# Mutating a nanobody against a DUF6941 protein

The surface covered by the binder consisted mostly of β-strands and adjoining loops, with a mixture of greasy, polar and charged side chains. It belonged to a DUF6941 family protein from Lactiplantibacillus, and the binder was a nanobody. Every structure and every effect on binding described here was computed rather than measured.

Target sequence: MTEESISAQIVFSENIDRVNNQNGLGSTVRLVNPTLTLGMPIVPTALSFSATVLTDGLSFDTDHHIKFTITDENNNVLSKVEGDIKSFAEPTKGGFNFNLDFRNVVFQQAGEYNGIFSLDGQNIQSQKFRTFATSVAPTDGMN

Starting nanobody: QVQLQESGGGLVQAGGSLRLSCAASGNTFSINLMGWYRQAPGKEREFVAAIDDFGKTYYADSVKGRFTISRDNAKNTVYLQMNSLKPEDTAVYYCASLFGDYWGQGTQVTVSS

Residues are numbered sequentially along each chain, without an antibody numbering scheme. The starting nanobody served as the first lead.

## D52R

Predicted binding after D52R was weaker. The binder's Asp52, in CDR2, had rested against target Phe96, whereas the arginine variant could not be placed reliably on the target. A long, positive side chain may not have fitted that space.

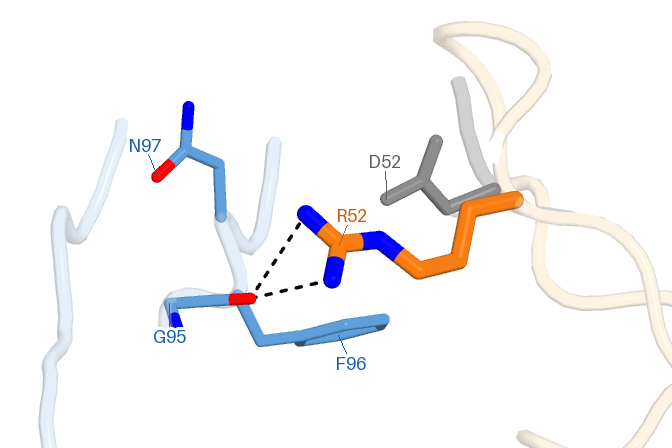
D52R is shown near target Gly95, Phe96 and Asn97, with the old side chain gray, the new one orange and target residues blue. Here and below, any dashes link polar atoms that lie close in one sampled model; the description keeps to bonds found in a majority of the models.

## L33E

Checked in silico, L33E looked like a wash. At this CDR1 position, glutamate lay against target Phe96 as leucine had, plausibly through its methylene groups. Elsewhere, the binder gained backbone hydrogen bonds to target Lys86 but lost one from its Asn32 to target Asn99. The lead was unchanged.

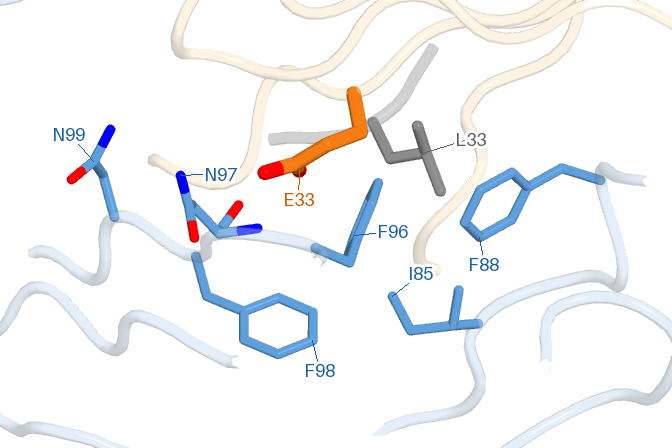
L33E is shown with target Ile85, Phe88, Phe96 and Phe98.

## F99Y

Benchmarked against the current lead, F99Y ranked about equally for predicted binding. The binder's Phe99, in CDR3, had touched target Ile66, Ile85 and Phe98, and tyrosine kept only Ile66. A new hydrogen bond from binder Asp52 to the backbone of target Asn97 may have compensated. The mutation was not kept.

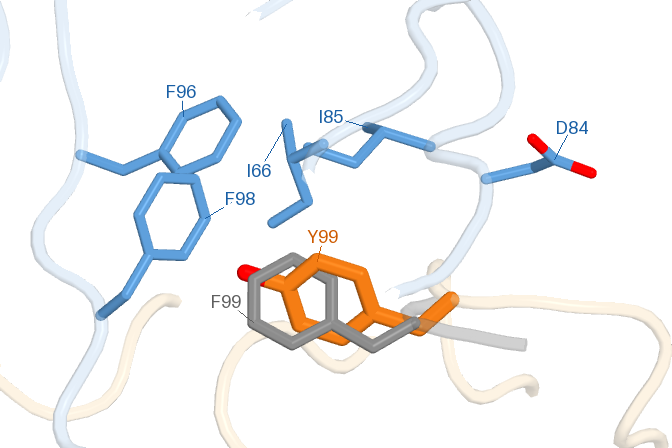
F99Y is shown with target Ile66, Ile85 and Phe98.

## F99S

In the model, the F99S form performed on a par with the current lead. Serine gave up the ring's hydrophobic contacts and only grazed target Asp84. However, the Asp52 hydrogen bond appeared again, and binder Asp101 formed a salt bridge with target Lys86. Polar gains apparently offset the lost packing, and Phe99 stayed.

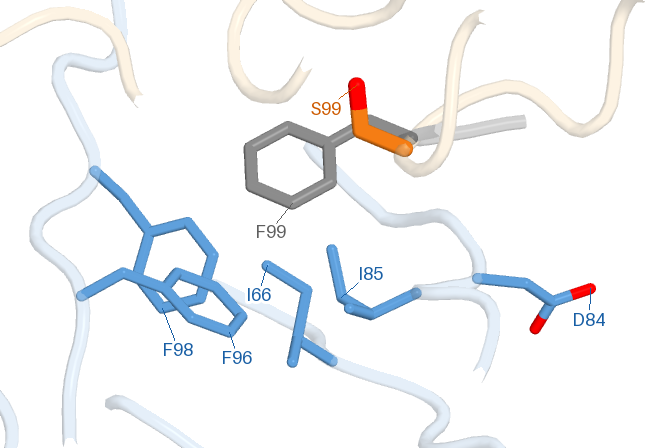
F99S is shown with target Ile66, Asp84, Ile85 and Phe98.

## A50G

Following A50G, the target was expected to be bound about as well as by the current lead. Ala50 in the binder's CDR2 had only brushed target Phe88, and glycine made no lasting contact. The methyl group evidently contributed little, and the lead stood.

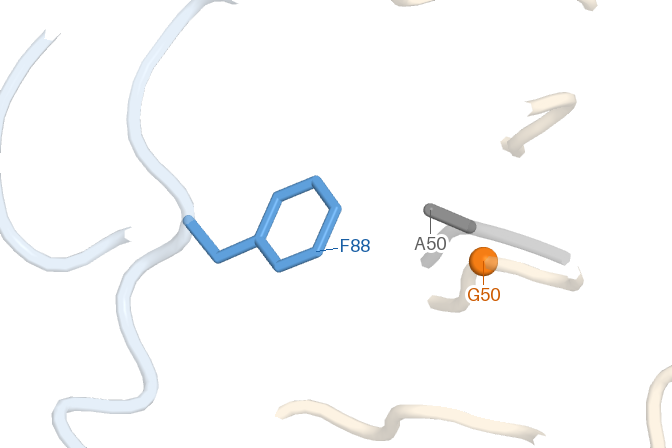
A50G is shown beside target Phe88.

## F54L

Tighter binding was computed for F54L, which became the current lead. In CDR2, Phe54 had lain against target Val29, Asn97 and Asn99, while leucine retained only Val29 of these. Binder Leu33 now reached target Phe60, and binder Tyr58 reached target Glu90. The benefit may therefore have come from how the rest of the nanobody settled.

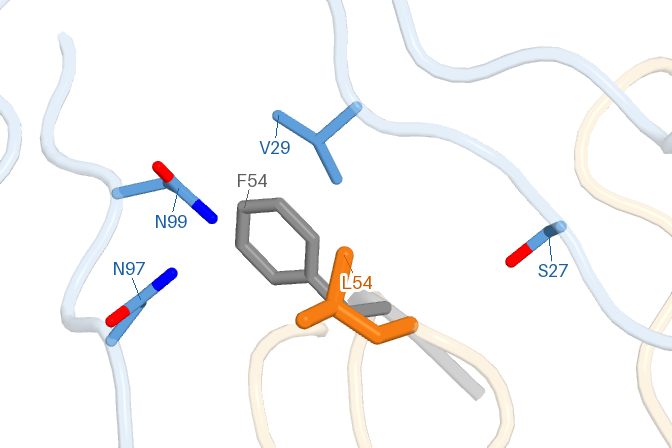
F54L is shown with target Ser27, Val29, Asn97 and Asn99.

## F29N

Predicted binding after F29N was stronger, and the mutation was carried forward alongside F54L. In the preceding lead, Phe29 of CDR1 had leaned on target Val81 and Leu100. Asparagine instead lay against target Asp101 and hydrogen-bonded through its backbone to target Arg18.

Further hydrogen bonds linked binder Ile31 to target Arg18, binder Leu54 to target Ser27, and binder Asn73 to target Asn20. A more polar residue seemed to let CDR1 settle against this charged part of the surface.

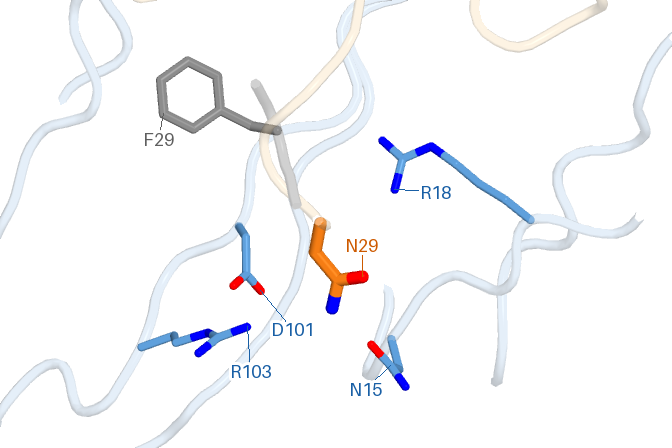
F29N is shown with target Arg18 and Asp101, with the old binder laid onto the new pose.

## L98S

In silico, L98S looked like a major downgrade. Leu98 in the binder's CDR3 had rested on target Phe88, whereas serine scarcely reached target Asp84. The pose shifted, breaking the hydrogen bonds from binder Asn29 and Ile31 to target Arg18 and separating binder Asp52 from target Phe96. CDR2 gained some contacts, but the leucine had probably been steadying the whole arrangement, and it was retained.

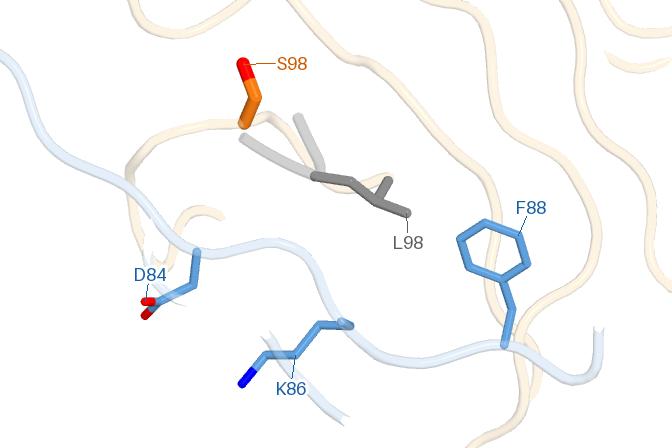
L98S is shown with target Asp84, Lys86 and Phe88.

## L98W

The L98W variant ranked below the current lead for predicted binding. Tryptophan traded target Phe88 for target Ile66, Ile85, Phe98 and Leu100. Meanwhile, binder Phe99 lost target Ile85, and binder Asp52 lost target Phe96. The large ring may have competed with its neighbor for space. Together with the serine result, this suggested that position 98 suited a medium-sized hydrophobic residue facing Phe88.

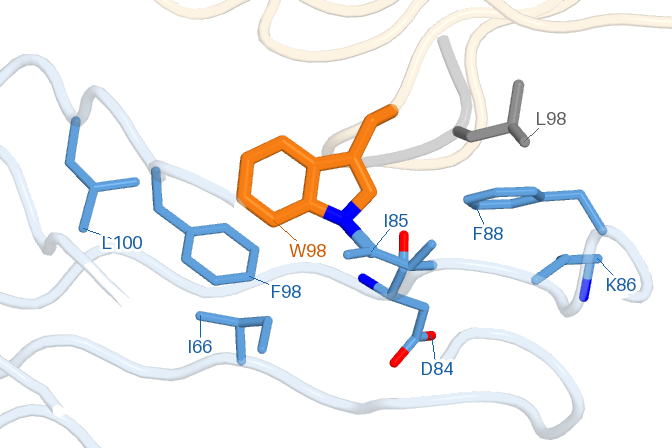
L98W is shown with target Ile66, Ile85, Phe88, Phe98 and Leu100.

## D53R

The D53R form performed far worse than the current lead in the prediction. Asp53 in the binder's CDR2 had formed a salt bridge with target Arg18, touched target Val29 and hydrogen-bonded to target Asn99. With arginine, no trustworthy binding arrangement emerged. The likely cause was charge reversal, which would replace attraction to Arg18 with repulsion.

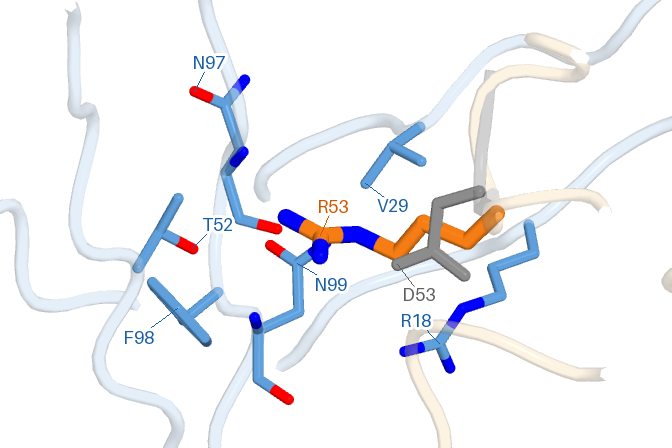
D53R is shown near target Arg18, Val29 and Asn99, with the variant laid onto the earlier design's pose.

## G100H

Following G100H, the target was predicted to be held about as well as before. The binder's Gly100, in CDR3, had made a backbone-to-backbone hydrogen bond with target Asp84. Histidine bonded to the backbone of target Glu82 instead. The exchange appeared even, and glycine stayed.

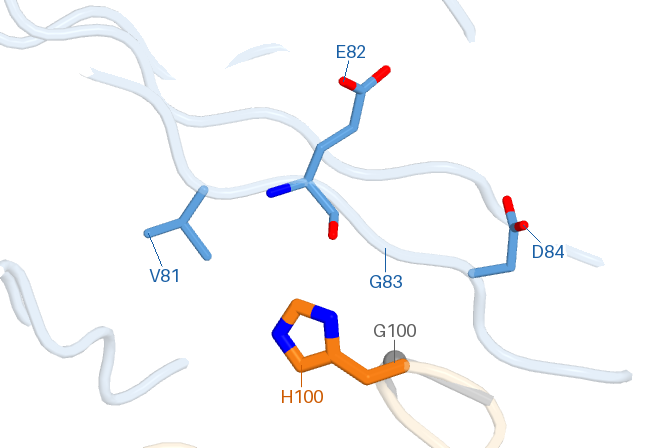
G100H is shown with target Glu82, Gly83 and Asp84.

## N29H

Computed binding for N29H was essentially unaltered. Like asparagine, histidine at this CDR1 position lay against target Asp101 and made a backbone hydrogen bond to target Arg18. Either polar side chain seemed adequate, and the lead kept Asn29.

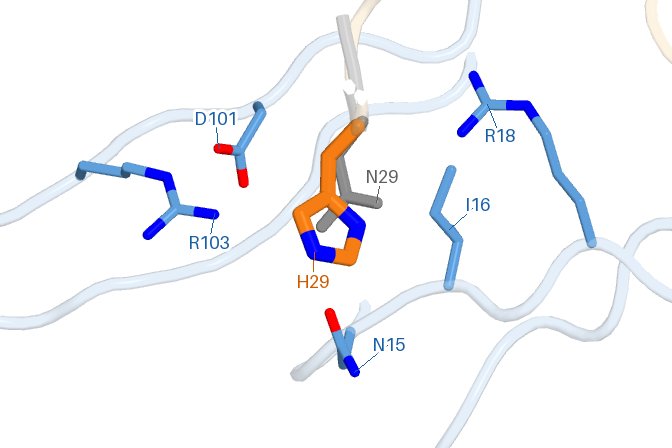
N29H is shown with target Arg18 and Asp101.

## F99Y on the F29N/F54L background

Predicted binding after F99Y was far weaker on this background. Binder Phe99 now sat among target Ile66, Val81, Glu82, Gly83, Ile85 and Leu100. Tyrosine lost Val81 and Ile85, with no gain elsewhere, and was rejected.

The starting design had tolerated both tyrosine and serine here. The ring had since become more enclosed, which may have left a hydroxyl harder to accommodate. A neutral result on one background had not transferred to another.

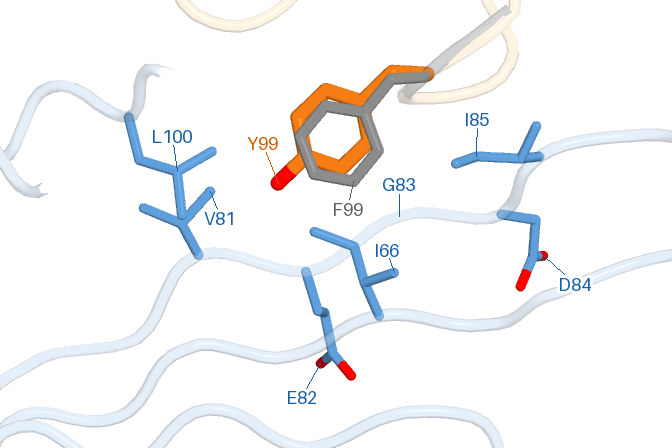
F99Y is shown with target Ile66, Val81, Glu82, Gly83, Ile85 and Leu100.

## Y58R

Checked computationally, Y58R looked like a downgrade and was not kept. Tyr58 in the binder's CDR2 had touched target Phe88 and Glu90. Arginine contacted Phe88 and Phe96, forming no salt bridge with the glutamate. Binder Asn29 found new partners, but it lost target Arg18, as did binder Ile31, and binder Asp53 no longer packed against that arginine. This distant loosening may explain the result.

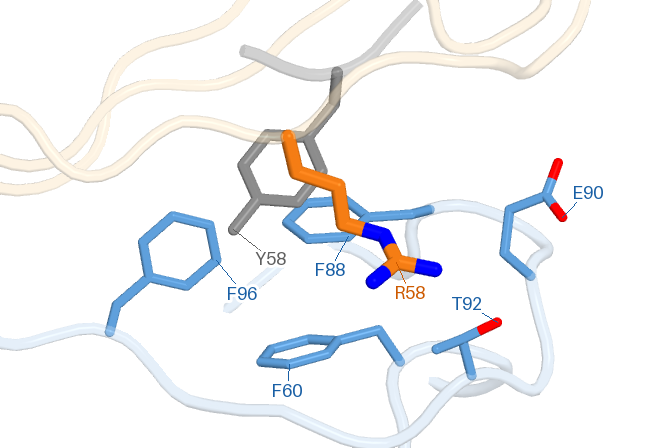
Y58R is shown with target Phe88, Glu90 and Phe96.

## L54F

Benchmarked against the current lead, L54F ranked higher for predicted binding and was kept. The binder's Leu54 had touched target Val29 and shared a backbone hydrogen bond with target Ser27. The restored phenylalanine spread across target Val29, Thr52, Asn97 and Phe98.

The pose shifted, and binder Asn29 and Ile31 gave up their hydrogen bonds to target Arg18. Ile31 moved onto target Ile66 and Phe98, and binder Asp53 also reached Phe98 as binder Asn32 left it. Leucine had been preferred beside Phe29, so the better choice at position 54 apparently depended on CDR1.

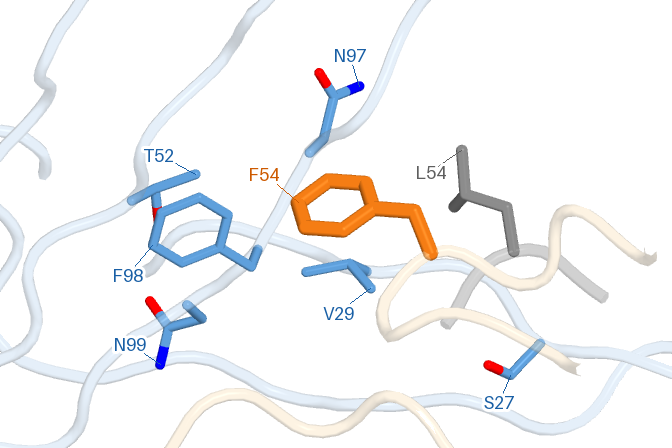
L54F is shown with target Val29, Thr52, Asn97 and Phe98.

## What the predictions favored

The L54F design was the best overall, with a confidently modelled interface and far better predicted binding than the start. Because position 54 had reverted, its only net mutation was F29N.

Final nanobody: QVQLQESGGGLVQAGGSLRLSCAASGNTNSINLMGWYRQAPGKEREFVAAIDDFGKTYYADSVKGRFTISRDNAKNTVYLQMNSLKPEDTAVYYCASLFGDYWGQGTQVTVSS

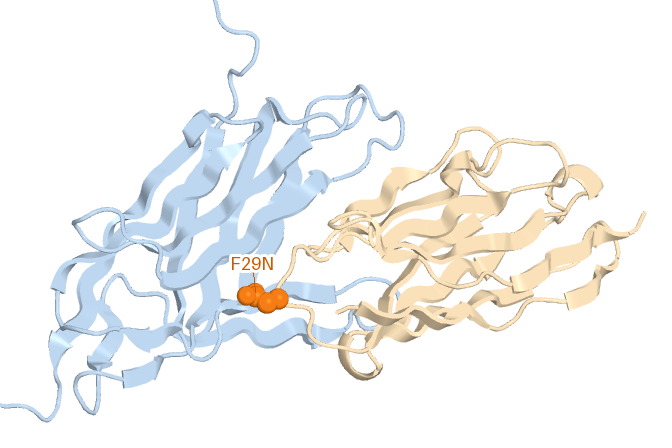
The whole final complex is shown with the target pale blue, the binder pale orange and the changed side chain as orange spheres.

On the polar side of the site, the predictions favored an acidic binder residue at 53, paired with target Arg18, and a polar residue at 29, beside target Asp101. On the hydrophobic side, they favored binder Leu98 against target Phe88 and binder Phe99 against target Val81 and Ile85. Binder Asp52 by target Phe96 and binder Tyr58 by target Phe88 completed the fit, along with Phe54 over target Val29 once Asn29 was present.

Binder positions 33, 50 and 100 tolerated the substitutions tried. The predictions argued against arginine at 52, 53 or 58, against a much smaller or larger residue at 98, and against tyrosine at 99 once that ring was enclosed.